Researcher: The target is a C-type lectin domain-containing protein from Teleostei.

Target sequence: MLCWEFCLALLFSSLPAWALPSTNIKITQALPLQLPDPSQPVACPLFWTEFEGHCYRFFPLNRTWAEADLYCAEFSNGHRSAKLTSIHSWEENVFVYDLVNSRVPGIPTDIWIGLHDRRQEGTLEWTDGSPYEYSYWDGNQPDDGIHRIPEEEDCVEIWYRQNSALRSWNDNSCDKAFPFVCKIPILDN

Starting minibinder: MKSLDEIRREAEELKAASKDDDLKAMISYQLEYIEVFKKNPDRVTVRDLIRFYKEAREFVAEDPTPQRKRFLKLVEEMVARILAEKAERQ

Predicted starting complex, target first:
């Protein structure tokens, strides 16, 4: 344990028991019956942005695709864990890109999303299990290039290069480390 | 110990001076933490602070430039200050 980490651990170890890490339970206090409050706070946790029944958050942390998906899974609504974002419409694709661009002043260049063929080579699927029916590939992507490794895993990013379409998708090696977007449903179904 | 206003100003200065877009994004999260805490302290939990500190440490360890190390210092100061202010409210 580094000296620095030890000092911070001591600070946290002196906190009341309610301050210690525990089961991730989001508890709404049970209050007396009241009329509905039209000012009810946003359904998403702090730093997560709502779009069409889901919460999203951009993480400017460089992670391989698998590491990013695992990082998302640290967040839970009590019933489901977050996953790397799926995208099912042009409007969702624009939203995800603009979410990143709200934090990054330039043009975001490489952002992991949840599409991959790691489970079965050549079969793209969303890590959140939703149907893969919408796509916005850049040019003639997905493209394995000229590689002769038929079992190489492909993961999908939103990318930008000088001549690419804005907000378009590219397949890349899953071992690349990029920033990423997590998604989780608001309603537990 | 620096006040949250001093920490905010230094974070804003670091953000404006940096060409590191990932660092600018991390600082924007720090600035939002400070703003939310000032407006509604109960929305910032100890668990949220610990998680953000862990994120900041991982971020800086990835590429420990001088500007990223300065950012981590500001996060440490913010966490310590917010924890102190929460304890005073108890």
């Amino acid at each position: 344990m580094l000296c620095w980490e030890f000092c911070l651990a001591l600070l946290f170890s002196s906190l009341p028991a309610w301050a210690l890490p525990s089961t991730n339970i989001k508890i709404t206090q049970a209050l007396p019956l009241q009329l509905p409050d039209p000012s009810q706070p946003v359904a998403c946790p702090l730093f997560w942005t709502e779009f069409e029944g889901h919460c999203y958050r951009f993480f400017p942390l460089n992670r391989t695709w698998a590491e990013a998906d695992l990082y998302c899974a640290e967040f839970s609504n009590g019933h489901r864990s977050a996953k790397l974002t799926s995208i099912h419409s042009w409007e969702e694709n624009v939203f995800v890109y603009d979410l990143v661009n709200s934090r990054v002043p330039g043009i975001p260049t490489d952002i992991w999303i949840g599409l991959h063929d790691r489970r079965q080579e050549g079969t793209l699927e969303w890590t959140d299990g939703s149907p893969y029916e919408y796509s916005y590939w850049d040019g003639n992507q997905p493209d394995d290039g000229i590689h002769r490794i038929p079992e190489e895993e492909d993961c999908v990013e939103i990318w930008y290069r000088q001549n690419s379409a804005l907000r378009s998708w590219n397949d890349n090696s899953c071992d690349k480390a990029f920033p990423f977007v997590c998604k989780i449903p608001i309603l537990d179904n | 110990m620096k006040s949250l206003d001093e920490i905010r100003r230094e974070a804003e200065e670091l953000k404006a001076a940096s060409k590191d877009d990932d660092l600018k994004a991390m600082i924007s999260y720090q600035l939002e933490y400070i703003e939310v805490f000032k407006k509604n302290p109960d929305r910032v939990t100890v668990r949220d602070l610990i998680r953000f500190y862990k994120e900041a440490r991982e971020f800086v360890a990835e590429d420990p430039t001088p500007q990223r190390k300065r950012f981590l210092k500001l996060v440490e100061e913010m966490v310590a200050r917010i924890l102190a202010e929460k304890a005073e409210r108890q």

Modeller: All structures and binding effects here are computed, and would need experiments to confirm them.

Researcher: The first candidate has glutamate in place of Ala25, which sits in the binder's helix 2 against target Pro60 and Arg103. Is that likely to harm binding?

Modeller: Yes, it is predicted to be very harmful, so the starting design remains our reference. No reliable binding arrangement emerges. A space that suits a methyl group probably cannot hold a longer, charged side chain, even with an arginine nearby.

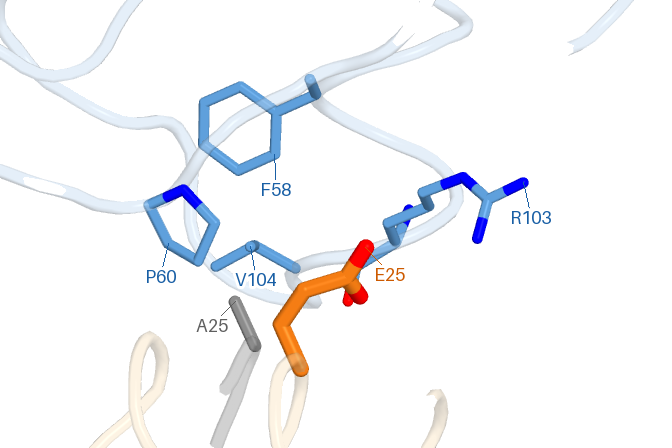
Glutamate (orange) in place of Ala25 (gray), with target Phe58, Pro60, Arg103 and Val104 in blue. Each close-up shows one of several predicted models, with close polar atoms joined by dashes; the discussion ignores those that don't recur across predictions.

Researcher: Binder Glu32, also in helix 2, rests against target Phe47 and forms a salt bridge with target Arg103. Would a candidate with threonine in its place outcompete the reference?

Modeller: No, it is expected to lose by a wide margin, and its placement on the target is uncertain. Threonine is short and neutral, so it presumably gives up the salt bridge.

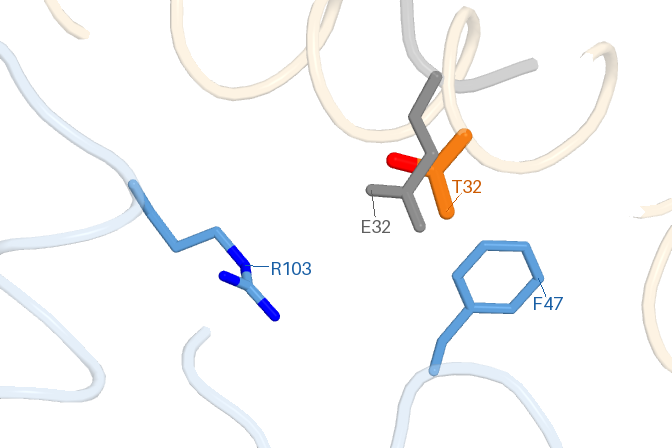
Threonine in place of Glu32, with target Phe47 and Arg103.

Researcher: True or false: alanine in place of that same Glu32 would cost some binding.

Modeller: True, much of the predicted binding is lost, again without a dependable pose. Alanine favors helices, so the missing charge and reach explain both results better than threonine's poor fit in a helix does.

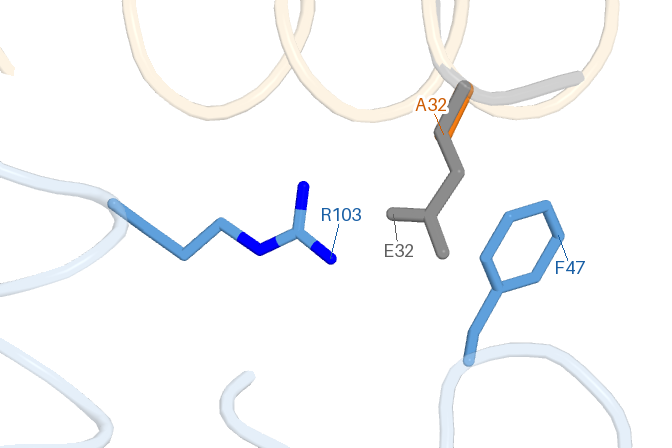
Alanine in place of Glu32, overlaid on the reference pose, with target Phe47 and Arg103.

Researcher: In helix 3, binder Phe59 leans on target Leu61. Could leucine in place of Phe59 loosen the binder's grip?

Modeller: No, the modelled grip tightens greatly, and this becomes the reference. The leucine only grazes target Pro60 and Leu61, while binder Asp22 gains a hydrogen bond to target Asn62. A smaller hydrophobic side chain may let the binder settle better against this loop, though the contacts hardly explain so large a gain.

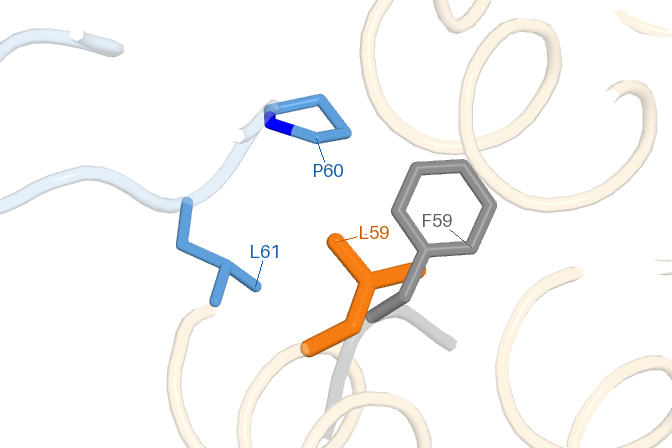
Leucine in place of binder Phe59, with target Pro60 and Leu61.

Researcher: Does isoleucine in place of Glu32, the partner of target Phe47 and Arg103, sacrifice binding strength?

Modeller: Yes, computed strength falls far below the new reference, with no trustworthy pose. Isoleucine could in principle pack against an aromatic ring, but hydrophobic bulk apparently cannot replace the charge pairing.

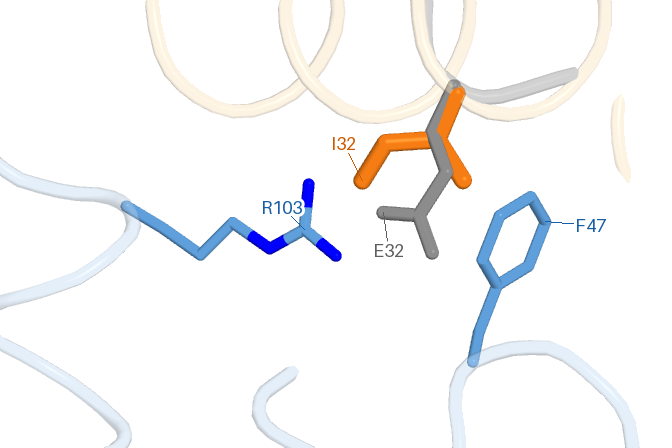
Isoleucine in place of Glu32, overlaid on the reference pose, with target Phe47 and Arg103.

Researcher: Binder Asp21, in helix 2, touches the target loop at Val104 and Pro105. Is a candidate with tryptophan in its place predicted to bind more strongly?

Modeller: No, it is predicted to bind far more weakly. The tryptophan meets target Val104, Ile107 and Pro108, but the binder shifts and its Ala25 loses contact with target Arg103. The large ring may gain its contacts by unseating helix 2.

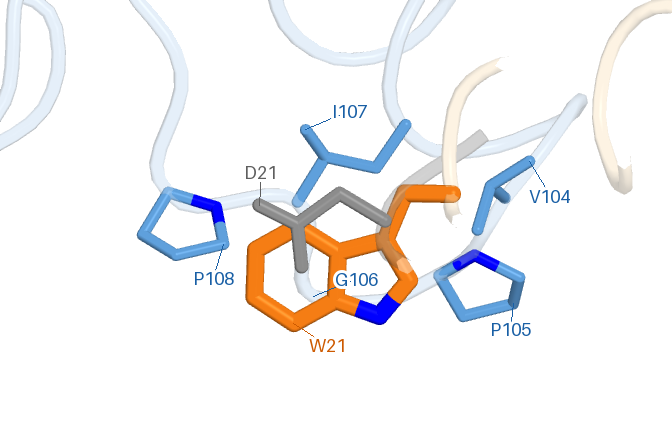
Tryptophan in place of Asp21, with the target stretch from Val104 to Pro108.

Researcher: Binder Tyr29, in helix 2, lies against target Phe47, Pro60 and Arg103 and hydrogen-bonds to the backbone of target Phe58. Is methionine in its place likely to be harmful?

Modeller: Yes, the predicted harm is severe, and the binder cannot be placed with confidence. Methionine has neither the flat ring nor the hydroxyl, so both packing and hydrogen bonding probably suffer.

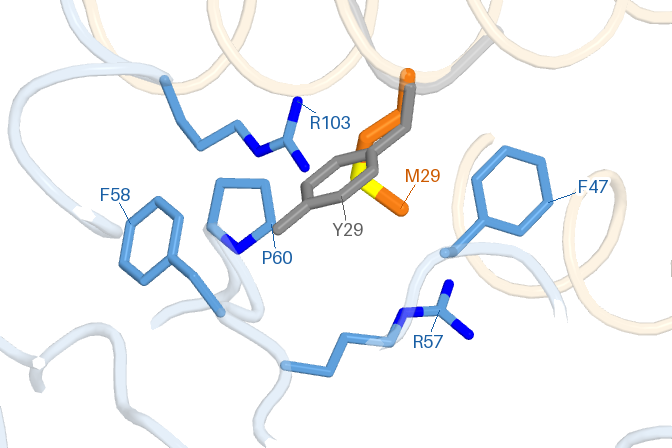
Methionine in place of Tyr29, with target Phe47, Phe58, Pro60 and Arg103.

Researcher: Binder Arg51, in helix 3, contacts target Phe75. Would a candidate with glutamine in its place outcompete the reference?

Modeller: Yes, the prediction is that it would, and it becomes the reference, keeping Leu59. Glutamine still touches Phe75, but the pose shifts, and the hydrogen bond to target Tyr71 passes from binder Glu55 to Glu58. Shedding a positive charge may suit a target face bearing Arg57 and Arg63, although the contacts leave the cause open.

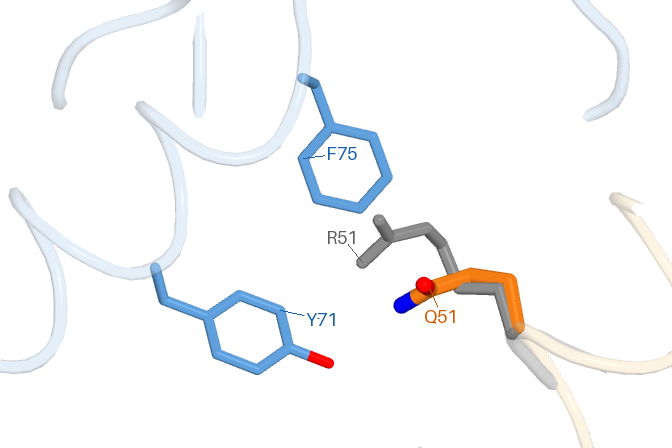
Glutamine in place of Arg51, with the earlier binder overlaid on the new pose beside target Tyr71 and Phe75.

Researcher: Binder Tyr29 now touches target Phe47 and Arg103 and still bonds to the target's Phe58 backbone. True or false: leucine in its place would cost binding.

Modeller: True, a large loss is computed, and no convincing complex forms. Leucine is hydrophobic and comfortable in a helix, but its side chain cannot make that hydrogen bond, a likely shortcoming it shares with methionine.

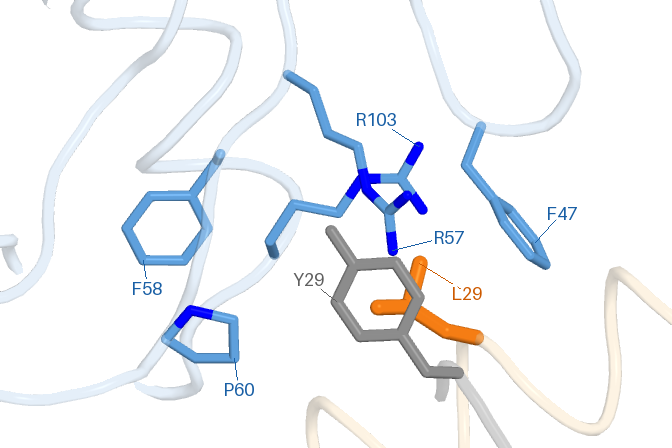
Leucine in place of Tyr29, with target Phe47, Phe58, Pro60 and Arg103.

Researcher: Could tryptophan in place of Tyr29, facing those same partners, cost the binder some grip?

Modeller: Yes, the modelled grip loosens sharply, leaving the pose unresolved. Being aromatic seems insufficient. Tryptophan is bulkier and holds its hydrogen-bond donor elsewhere, so the site probably needs tyrosine's particular shape and hydroxyl.

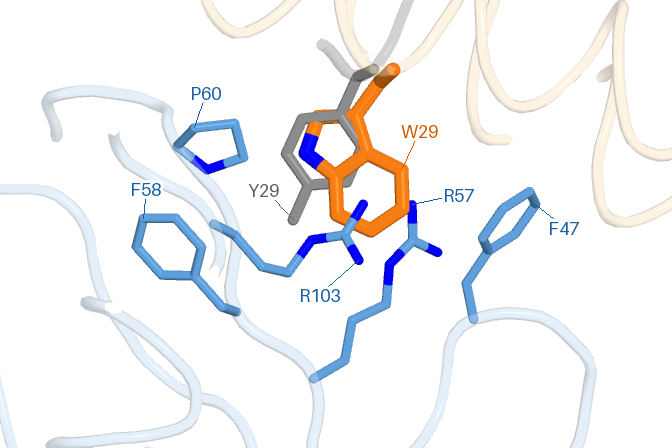
Tryptophan in place of Tyr29, with target Phe47, Phe58, Pro60 and Arg103.

Researcher: Binder Asp22, in helix 2, touches target Pro60 and hydrogen-bonds to target Asn62. Does leucine in its place sacrifice strength?

Modeller: No, predicted strength improves, and Leu22 joins Gln51 and Leu59 in the reference. The binder shifts and the hydrogen bond goes, but leucine lies against both Pro60 and Pro179 of the target. Covering those nonpolar rings plausibly outweighs a polar bond for which water competes.

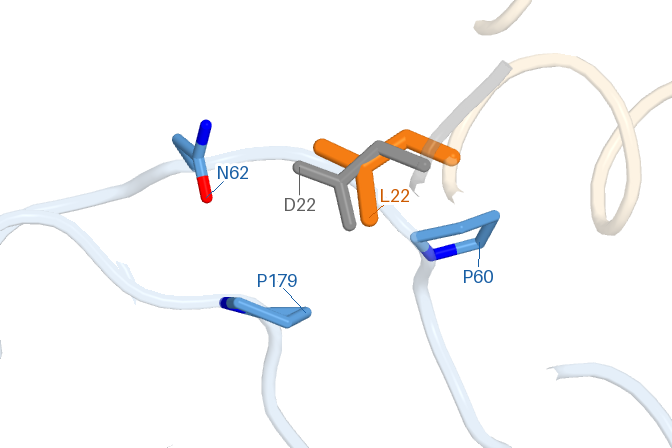
Leucine in place of Asp22, with target Pro60, Asn62 and Pro179.

Researcher: Binder Asp21 now rests on target Pro105. Is a candidate with proline in its place predicted to bind more strongly?

Modeller: No, it appears comparable in the prediction, so the reference stands. Proline keeps that contact in a shifted pose. Taken with tryptophan, this suggests that compactness matters more here than charge.

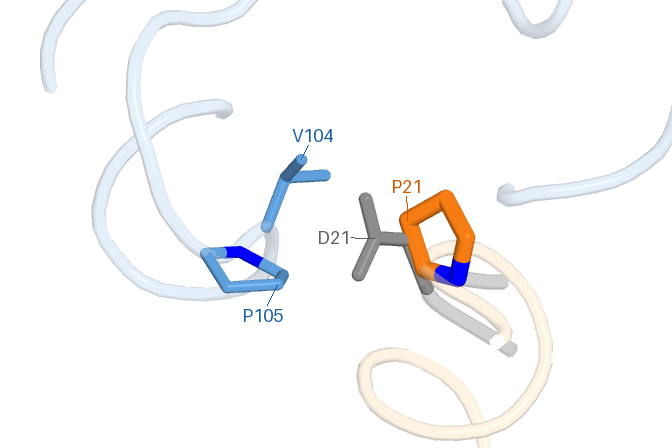
Proline in place of Asp21, with target Val104 and Pro105.

Researcher: Gln90, at the binder's tail, has no steady target contact. Is valine in its place likely to be harmful?

Modeller: No, it is predicted to be neutral and is not carried forward. The pose moves, but valine finds no lasting partner either, which probably explains the indifference.

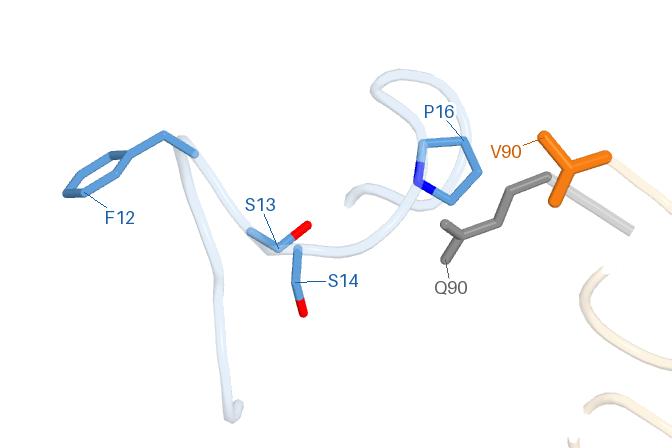
Valine in place of Gln90, with target Phe12, Ser13, Ser14 and Pro16.

Researcher: Binder Val46, in helix 3, also lacks a consistent target contact. Would a candidate with tyrosine in its place outcompete the reference?

Modeller: Plausibly not; they are modelled as evenly matched, and valine stays. The binder repositions, yet even this longer side chain does not reliably engage the target.

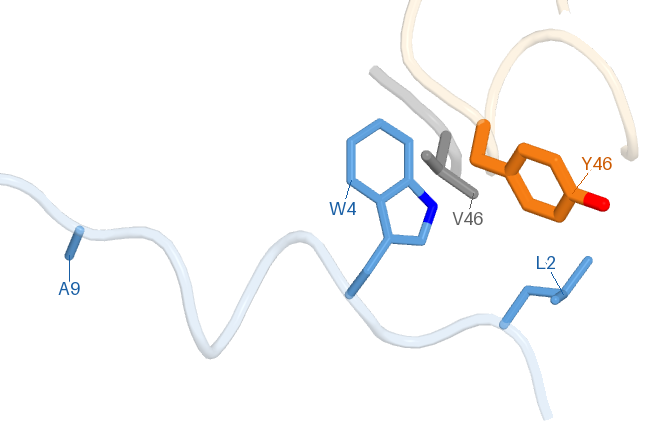
Tyrosine in place of Val46, with target Leu2, Trp4 and Ala9.

Researcher: Binder Val36, in helix 2, meets target Leu46. True or false: isoleucine in its place would cost binding.

Modeller: False; predicted binding is retained, and the reference is unchanged. Isoleucine reaches target Phe47 as well as Leu46, and a shift brings binder Ile50 against target Pro21. The extra contacts bring no clear benefit, perhaps because valine already covers enough of this hydrophobic patch.

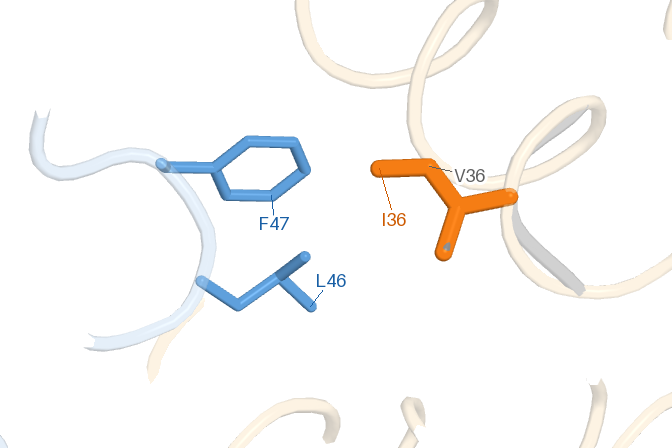
Isoleucine in place of Val36, with the earlier binder overlaid on the new pose beside target Leu46 and Phe47.

Researcher: Could glutamate in place of Gln90, the binder's unengaged last residue, weaken the grip?

Modeller: No, the computed grip stays about as before, and glutamine is kept. Although the pose changes, the added charge has no steady partner and presumably faces solvent.

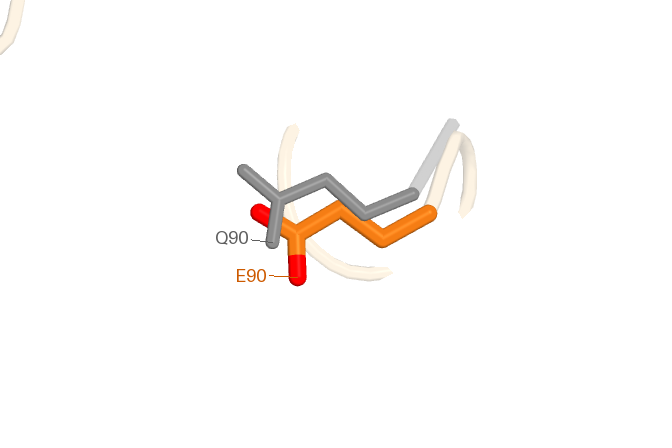
Glutamate in place of Gln90, with the earlier binder overlaid on the new pose and no target residue near enough to draw.

Researcher: Binder Lys24, in helix 2, lies against target Pro105. Does isoleucine in its place sacrifice strength?

Modeller: No, strength is expected to be preserved, though the mutation is not adopted. Isoleucine touches the same proline after a shift in pose. The hydrocarbon part of lysine probably does that job equally well.

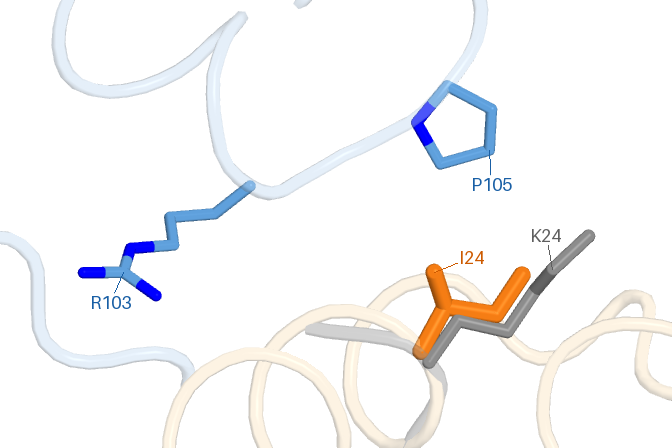
Isoleucine in place of Lys24, with target Arg103 and Pro105.

Researcher: Binder Glu58, in helix 3, forms a salt bridge with target Arg63 and a hydrogen bond with target Tyr71. Is a candidate with aspartate in its place predicted to bind more strongly?

Modeller: No, predicted binding is comparable, so glutamate stays. Aspartate keeps both interactions and also touches target Leu61, while the binder shifts and its Lys24 leaves target Pro105. Either acid seems able to serve here.

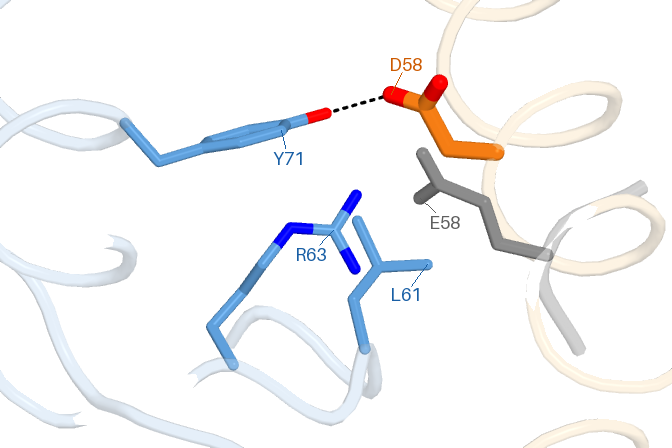
Aspartate in place of Glu58, with target Leu61, Arg63 and Tyr71.

Researcher: Which candidate is best overall?

Modeller: The one with leucine in place of Phe59, glutamine in place of Arg51 and leucine in place of Asp22. It is predicted to bind far better than the start, with a confidently modelled interface.

Final sequence: MKSLDEIRREAEELKAASKDDLLKAMISYQLEYIEVFKKNPDRVTVRDLIQFYKEARELVAEDPTPQRKRFLKLVEEMVARILAEKAERQ

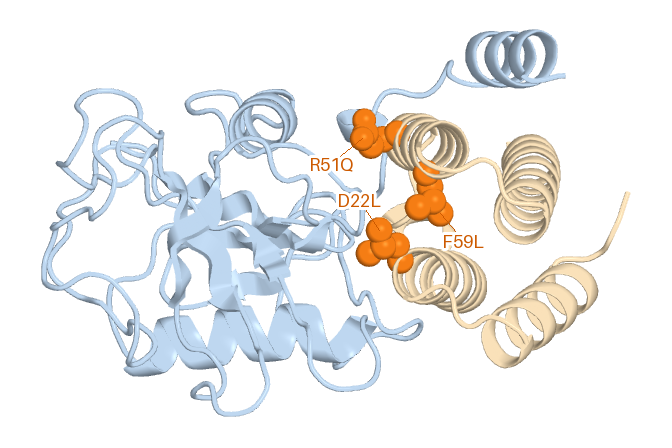
The final complex, with the target pale blue, the binder pale orange and side chains that differ from the start as orange spheres.

Researcher: What does this target want from a binder?

Modeller: The predictions favor a helix 2 fitted closely to target Phe47, Pro60 and Arg103. On the binder, that means a small residue at 25, tyrosine at 29 to reach the target's Phe58 backbone, and glutamate at 32 to pair with Arg103. Leucine at 22 suits target Pro60 and Pro179.

On helix 3, they favor leucine over phenylalanine at 59 and glutamine over arginine at 51. Charges are complementary there: binder Glu55 pairs with target Arg57, binder Glu58 and Glu62 with target Arg63, and binder Lys54 with target Glu74, though no candidate tests removing those charges.

Binder positions 24, 36, 46, 58 and 90 tolerate the mutations tried without a predicted gain, as does 21 with proline. The predictions argue against tryptophan at 21, a long charged residue at 25, and replacing Tyr29 or Glu32.